Q: The feature that stands out at this site is an arginine in a loop of the target, a DUF4279 domain-containing protein from Paraburkholderia youngii. The binder is a nanobody, and both chains are numbered sequentially from their first residue.

Target sequence: MNVHQLAHASFSIAGDDLDPDVWTRYFGVSPDTAIVKGKRFLTPSGRLSSVPGRTGVWGVRSKAAVHSDSLEPHLRYLIDRLNLPRDDLRQLLADKGAQMRFFCYWDNERGDRVPDVPDDIRTMMEAMGGTVEIDEYR

Starting nanobody: EVQLVESGGGLVQAGGSLRLFCAASGFTFGDANMAWLRQAPGKRREWVALIMPGDITDYADSVKDRFTISRDNAKNTVSLQMNSLKPEDTAIYFCAREVDYDFGLWGQGTQVTVSS

Computed backbone of the complex, before any changes:
């Protein structure tokens, strides 16, 4: 069992007018992150944020459920949990003025690891108007 | 470790200008969302400017068109140009990094005081 995770990911929908309850109902999944613009929110540590949210956010994380140092298992978990892709999602994002992304933690202290985002996942996200973003630590 | 060190604060007359600087280390700077926050006495900390990869920027309504955030990826610095300063801009200004929509880390801050 891997004690030190070198990879994990989150999925998020963000927008200034975002109501997290709308997205909870749409996905049928309780979020790990729920921010209303201008309001303080609970951080992952359980503490109240020191700065009010700059935008609204609905998000789900893979870290607690998936134990892997590669990104693919984390991303496949999120895709399965959220039942992606969805035919109506691109239009719903546009109607709500919202942006969608995978945000990928990538620990690469030695500089010899390449983030393993599968091409089909990149293509799926692009088709729905979303992005895949890597947050790399050395 | 992540470190953010602000500088450039001071006393300035209303209508004046000031430029703040932030030196950053401990992460891949060019991929980061960087921000300026501020906190006036007796008020909550608020974000005022954000810069994202590709130099995409955003501003709080109260500073829009007066403040400009920029970055220098060669020097790992973030700057805030503050023009047309008002007494209500008086605050401690903090350089911060946004990670997954949270401003969880900021420096010690630099004081900006705008006199009438």
């Amino acid at each position: 069992m891997n004690v030190h995770q070198l990879a994990h990911a989150s999925f998020s929908i963000a927008g200034d007018d975002l109501d997290p309850d709308v997205w909870t109902r749409y996905f049928g999944v309780s979020p790990d992150t729920a921010i209303v613009k201008g309001k303080r929110f609970l951080t992952p540590s359980g503490r109240l944020s020191s700065v009010p949210g700059r935008t609204g956010v609905w998000g789900v994380r893979s870290k607690a459920a998936v134990h892997s140092d590669s990104l693919e298992p984390h991303l496949r978990y999120l895709i399965d949990r959220l039942n992606l892709p969805r035919d109506d999602l691109r239009q719903l994002l546009a109607d709500k003025g919202a942006q969608m992304r995978f945000f990928c933690y990538w620990d690469n202290e030695r500089g010899d690891r390449v983030p393993d985002v599968p091409d089909d996942i990149r293509t799926m996200m692009e088709a729905m108007g979303g992005t895949v973003e890597i947050d790399e630590y050395r | 470790e992540v470190q953010l060190v602000e500088s450039g604060g001071g006393l300035v007359q209303a209508g004046g200008s000031l430029r703040l600087f932030c030196a950053a280390s401990g992460f891949t700077f060019g991929d980061a969302n960087m921000a300026w926050l501020r906190q006036a006495p007796g008020k909550r900390r608020e974000w005022v400017a954000l810069i994202m990869p590709g130099d995409i920027t955003d501003y709080a309504d109260s500073v829009k068109d007066r403040f400009t955030i920029s970055r220098d990826n060669a020097k790992n610095t973030v700057s805030l140009q503050m023009n047309s300063l008002k007494p209500e801009d008086t605050a401690i200004y903090f350089c911060a990094r946004e990670v997954d929509y949270d401003f969880g880390l900021w420096g010690q801050g630099t004081q900006v005081t705008v006199s009438s």

What meets that arginine at the outset?

A: The arginine is Arg54. The binder's Trp47, Leu50, Tyr101 and Phe103 lie against it, and Glu98 forms a salt bridge with it. Nearby, the binder's Arg97 pairs with the target's Asp135, and its Asp100 pairs with Arg61 and Arg101. All of this, structures and effects alike, comes from a prediction model and may not reflect real binding.

Q: Take Arg97 to Leu with Tyr101 to Ile, both in CDR3. Arg97 has its salt bridge to Asp135 and also bonds to Tyr137; Tyr101 touches Ala14, Arg54, Thr55, Val57 and Arg101. I'm curious whether this mutant holds the target more firmly than the parent, the running best.

A: No, far less firmly, by prediction, so the parent stays. The model finds no dependable placement, so there are no new contacts to read. One likely factor is that Leu97 has no charge to offer Asp135.

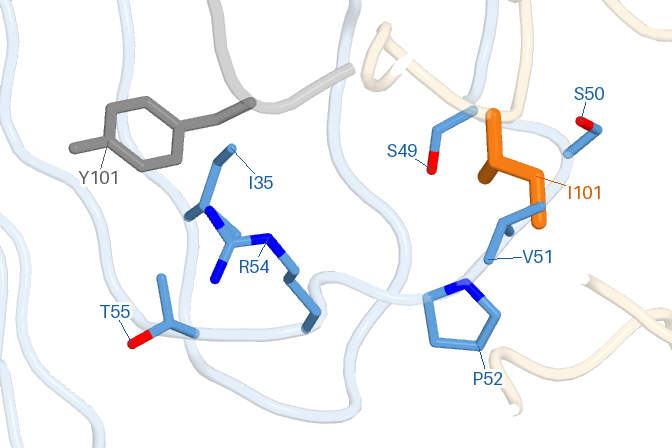
Tyr101 to Ile laid onto the parent's pose, with the old side chain gray, the new one orange and target residues including Val51, Arg54 and Thr55 blue. Here and below, any dashes link polar atoms that lie close in one sampled model; the discussion ignores those that don't recur across predictions.

Q: Next, Asn33 to Asp in CDR1 with Phe103 to Asn in CDR3. Asn33 only grazes Arg54, while Phe103 rests on Val51 and Arg54. I'm tempted to drop this mutant from the panel. Would that mean missing a better binder?

A: No, drop it; binding is predicted to fall a long way, and the parent is kept. The modelled pose is too uncertain to give contacts. Asn103 is smaller and more polar than Phe, which probably suits Val51 poorly.

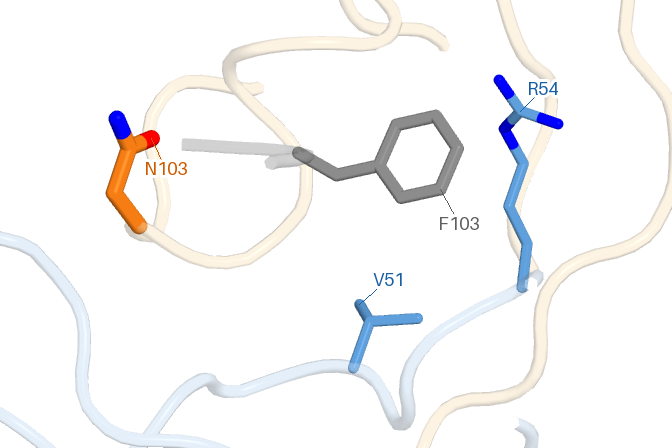
Phe103 to Asn laid onto the parent's pose, with the target's Val51 and Arg54.

Q: Asn33 to Leu now comes with Glu98 to Lys. Asn33 has that same glancing contact, and Glu98 has the salt bridge to Arg54. Is binding to the target diminished in this mutant?

A: Yes, greatly diminished, according to the model. The parent carries on. No trustworthy interface emerges, but Lys98 would bring a positive charge towards the positive Arg54, a plausible source of repulsion.

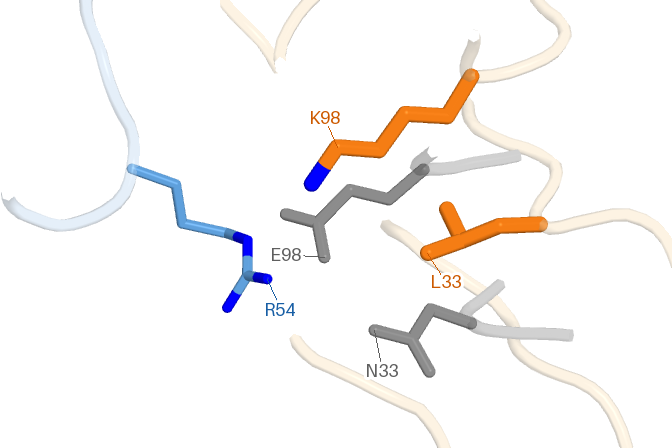
Glu98 to Lys and Asn33 to Leu, with the target's Arg54.

Q: Consider Glu98 to Gln with Tyr101 to Asp. The parent's Glu98 pairs with Arg54, and its Tyr101 spans Ala14, Arg54, Thr55, Val57 and Arg101. Does this pair of mutations grip the target more firmly?

A: No, much less firmly, as predicted, and the parent is unchanged. The binding pose is unreliable. Asp101 is small and charged, so it probably makes a poor partner for Ala14 and Val57.

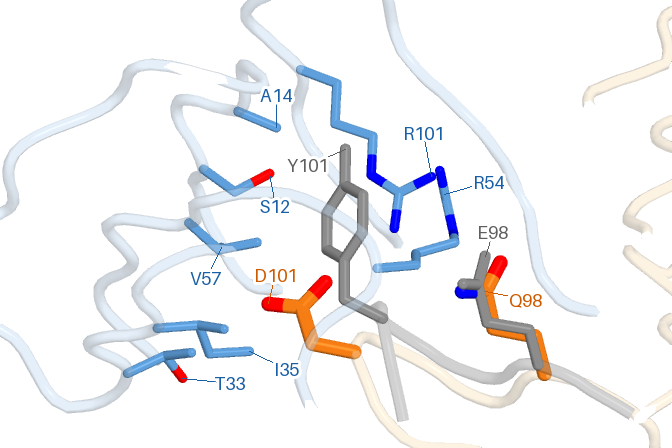
Tyr101 to Asp and Glu98 to Gln laid onto the parent's pose, near the target's Ala14, Arg54, Val57 and Arg101.

Q: Thr28 to Pro, in CDR1, is joined by Tyr101 to Ser. Thr28's side chain hydrogen-bonds to the backbone of Glu136, and Tyr101 has the broad contacts already described. If I left this mutant out, would I lose a better binder?

A: No, leave it out; the model expects a large loss of binding. The parent remains in place. There is no settled pose to compare, though Ser101 is probably too small to cover what Tyr101 covers.

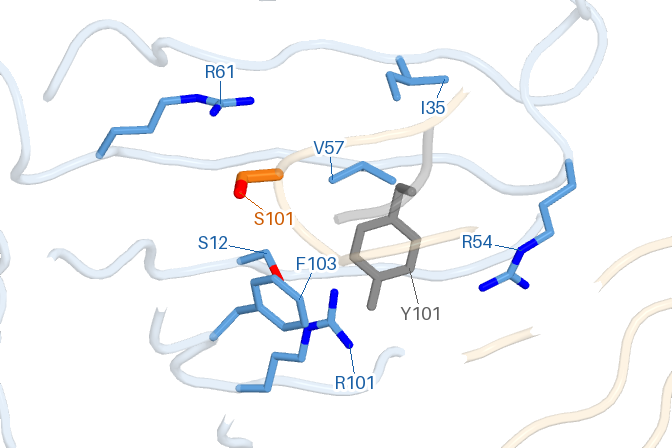
Tyr101 to Ser laid onto the parent's pose, near the target's Arg54, Val57 and Arg101.

Q: Leu50 to Tyr, in CDR2, comes with Glu98 to Trp. Both parent residues meet Arg54, Leu50 by contact and Glu98 by contact and salt bridge. Is binding weakened here?

A: Yes, strongly weakened, by prediction, so the parent holds. The model cannot place this mutant with confidence. Trp98 is aromatic but uncharged, so the salt bridge to Arg54 would presumably be lost.

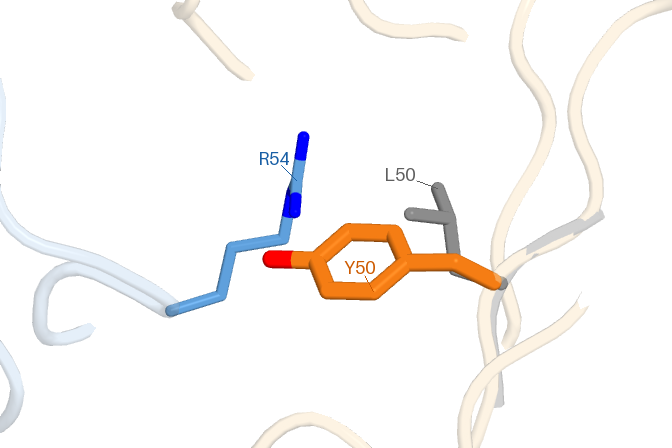
Leu50 to Tyr laid onto the parent's pose, with the target's Arg54.

Q: What about Met52 to Arg in CDR2 with Val99 to Pro in CDR3? Met52 has no lasting contact with the target; Val99 sits against Phe103 of the target. Is the target held more tightly than by the parent?

A: No, far less tightly, in the model's estimate, and the parent is retained. The interface is not resolved well enough to describe. Proline restricts the backbone, which may disturb the CDR3 loop.

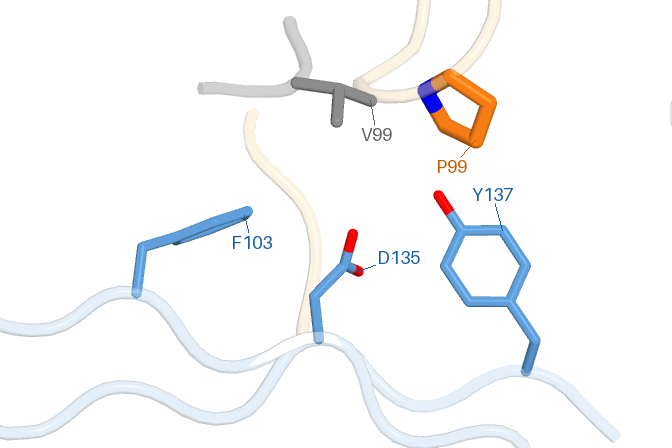
Val99 to Pro laid onto the parent's pose, near the target's Phe103, Asp135 and Tyr137.

Q: Phe27 to Leu, in CDR1, is paired with Tyr101 to Ser. Phe27 makes only slight contact with Arg138, while Tyr101 has its wide contacts around Arg54 and Val57. Could I discard this mutant without missing something better?

A: Yes, discard it; predicted binding drops severely. The parent is still the reference. Again the pose is not dependable, and the small Ser101 probably leaves much of the tyrosine's surface unfilled.

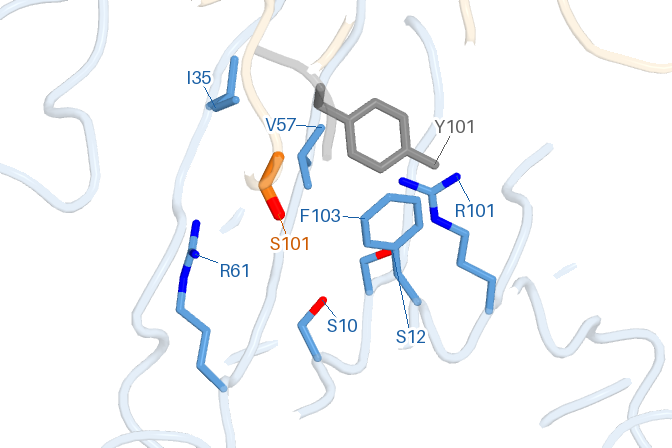
Tyr101 to Ser laid onto the parent's pose, near the target's Ser12, Val57 and Arg101.

Q: Now two CDR1 mutations, Thr28 to Ile and Asn33 to Tyr. Thr28 has its side-chain bond to the backbone of Glu136; Asn33 has only its light touch on Arg54. Is binding diminished?

A: No, it is predicted to be enhanced, and this double mutant becomes the parent. Ile28 bonds to Glu136 backbone to backbone and lies against Glu136 and Arg138. Tyr33 hydrogen-bonds to Arg101 and Glu133, probably because it is larger than Asn and still polar. The two effects can't be separated.

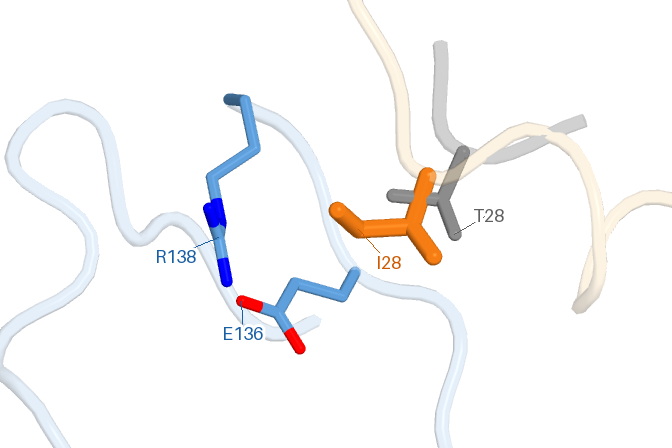
Thr28 to Ile, with the target's Glu136 and Arg138.

Q: From that parent, Leu50 to Gly comes with Arg97 to Lys. Leu50 touches Arg54; Arg97 pairs with Asp135 and bonds to Tyr137. Does the target end up more firmly bound?

A: Yes, more firmly, by prediction, and the mutant is the new parent. Lys97 keeps the contacts of Arg97, as its shared positive charge would suggest. Gly50 has no steady contact, and Trp47 and Phe103 lose theirs with Arg54, while Tyr33 gains one. These changes don't clearly explain the improvement.

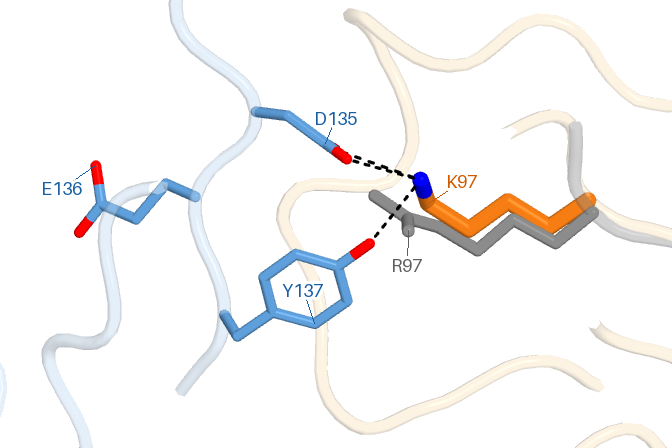
Arg97 to Lys, with the target's Asp135, Glu136 and Tyr137.

Q: Gly50 to Leu would restore the starting residue, alongside Asp102 to Gly in CDR3. Gly50 has no steady contact, and Asp102 touches Phe41. Would dropping this mutant mean missing a better binder?

A: Yes, keep it; it is predicted to bind better, and it becomes the parent. Leu50 meets Arg54 again, while Gly102 touches nothing steadily. Tyr33 now bonds to Arg101 and Glu133 and leaves Arg54. Leu50 probably helps by offering Arg54 a side chain that glycine lacks, but the share due to Gly102 is unknown.

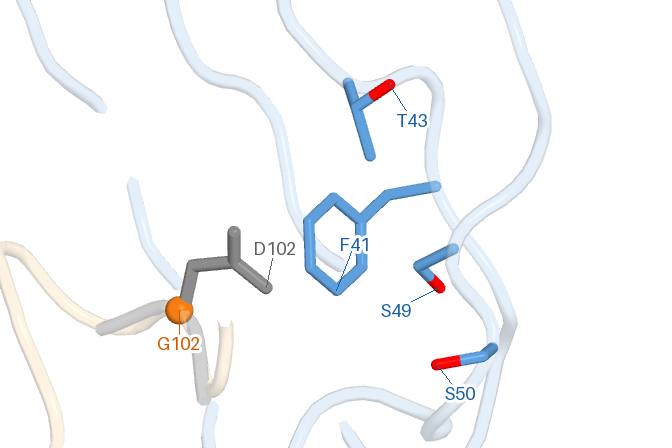
Asp102 to Gly, near the target's Phe41, Thr43, Ser49 and Ser50.

Q: Gly26 to Ser, in CDR1, is joined by Asp100 to Gly in CDR3. Gly26 bonds backbone to backbone with Arg138. Asp100 bonds to Ser10, forms a salt bridge with Arg61 and touches Phe103. Is binding reduced?

A: Yes, heavily reduced, in the model's view, so the parent stays. No firm pose is available. Gly100 has no side chain to pair with Arg61, a likely contributor.

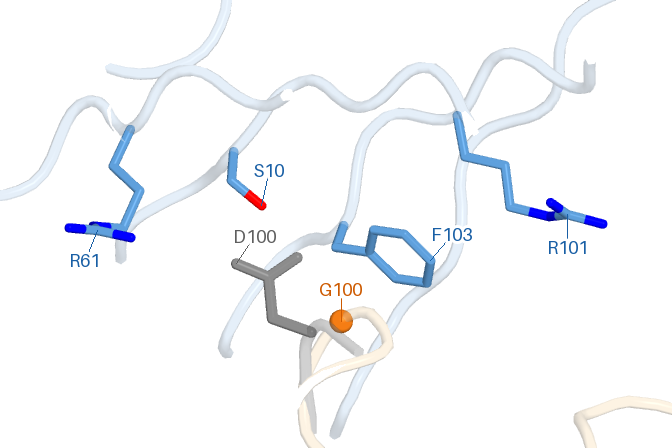
Asp100 to Gly, with the target's Ser10, Arg61, Arg101 and Phe103.

Q: The same Asp100 to Gly also appears with Tyr33 to Ala. Tyr33 bonds to Arg101 and Glu133, and Asp100 has the contacts just listed. Is this mutant a firmer binder than the parent?

A: No, a much weaker one, as predicted, and the parent is kept. Here contacts can be read: Ala33 has none that last, and Gly100 just brushes Phe103. Tyr101 gains a bond to Arg101 but leaves Arg54. The loss of two polar side chains, with their bonds, probably matters.

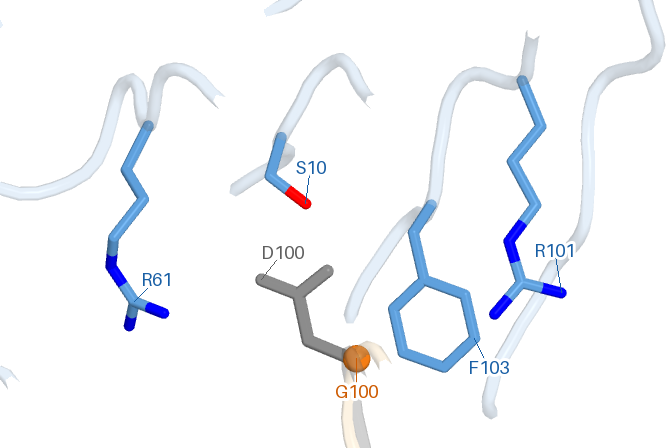
Asp100 to Gly in the mutant that also carries Tyr33 to Ala, with the target's Ser10, Arg61, Arg101 and Phe103.

Q: Phe27 to Ile comes with Asp100 to Phe. In this parent Phe27 lies against Tyr137, and Asp100 bonds to Ser10 and pairs with Arg61. Should I worry about losing a better binder if I drop it?

A: No, drop it; a large decline is predicted, and the parent stands. The model offers no secure pose. Phe100 is bulky and uncharged, so it probably cannot replace aspartate beside Arg61.

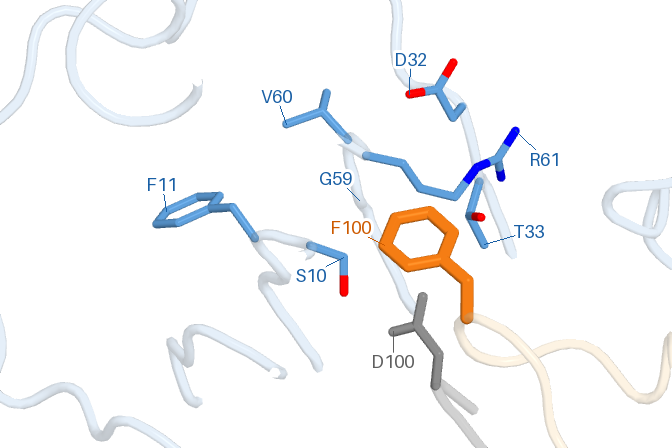
Asp100 to Phe, near the target's Ser10, Asp32, Val60 and Arg61.

Q: Leu50 to Asp is combined with Lys97 to Val. Leu50 touches Arg54; Lys97 pairs with Asp135 and bonds to Tyr137. Is binding impaired?

A: Yes, badly impaired, by prediction, leaving the parent in place. The placement is too doubtful to interpret. Val97 lacks the positive charge that Asp135 appears to favor.

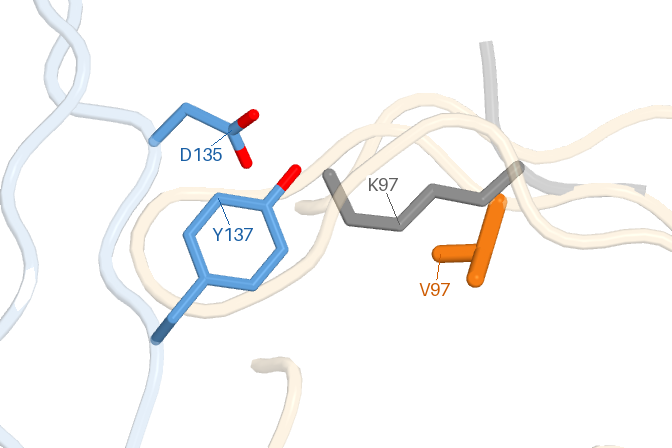
Lys97 to Val laid onto the parent's pose, with the target's Asp135 and Tyr137.

Q: Ile28 to Leu is paired with Tyr33 to Pro, both in CDR1. Ile28 bonds to Glu136 through its backbone and touches Arg138; Tyr33 bonds to Arg101 and Glu133. Is the target bound more firmly?

A: No, far less firmly, the model predicts, and the parent is unchanged. Leu28 keeps no steady contact, and Pro33 merely skims Arg54. Arg44, Trp47 and Lys97 each lose a contact too, while Leu37 and Tyr101 gain minor ones. Pro33 probably cannot replace the tyrosine's polar bonds.

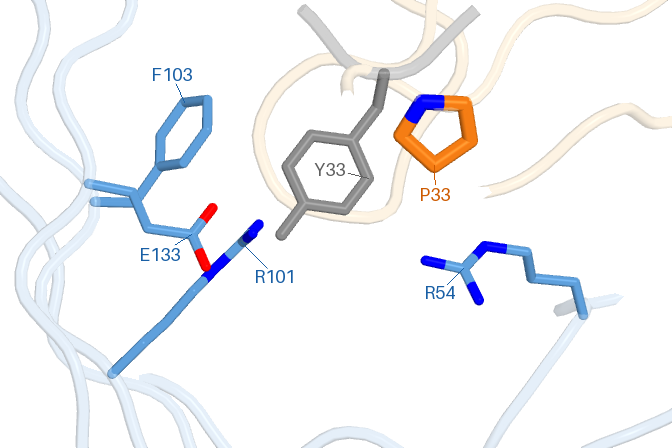
Tyr33 to Pro, with the target's Arg54, Arg101, Phe103 and Glu133.

Q: Which design finishes as the best?

A: The parent carrying Ile28, Tyr33, Lys97 and Gly102, with Leu50 as at the start. It is predicted to bind far better than the starting nanobody, with a confidently modelled interface.

Final nanobody: EVQLVESGGGLVQAGGSLRLFCAASGFIFGDAYMAWLRQAPGKRREWVALIMPGDITDYADSVKDRFTISRDNAKNTVSLQMNSLKPEDTAIYFCAKEVDYGFGLWGQGTQVTVSS

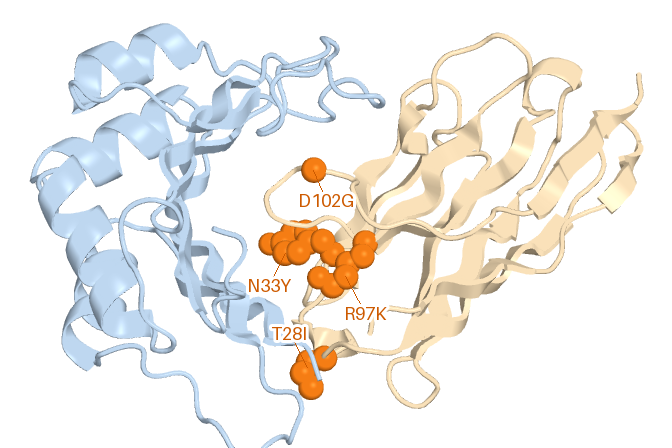
The whole final complex, with the target pale blue, the binder pale orange and the side chains that differ from the start as orange spheres.

Q: So what does this target want from a binder?

A: The predictions favor charges that match. Position 97 wants a positive side chain for Asp135: Arg and Lys both serve, while Leu and Val appear only in failing pairs. Position 98 favors Glu for Arg54, and position 100 favors Asp for Arg61 and Ser10.

Position 101 favors Tyr, whose broad aromatic side chain reaches from Ala14 to Arg101; Ile, Asp and Ser all sit in losing pairs. Phe103 seems to suit Val51. In CDR1, Tyr33 favors Arg101 and Glu133, and Ile28 fits beside Glu136 and Arg138. Leu50 suits Arg54 in the final design, though Gly50 was also part of an improved mutant, so its value is less certain. Gly102 is acceptable, at least alongside Leu50.

What to avoid: a positive charge at 98, an uncharged side chain at 97 or 100, and a small one at 101. Proline at 28, 33 or 99 also looks risky. Every mutant here carries two mutations, so these lessons are leanings, not proof about any single residue.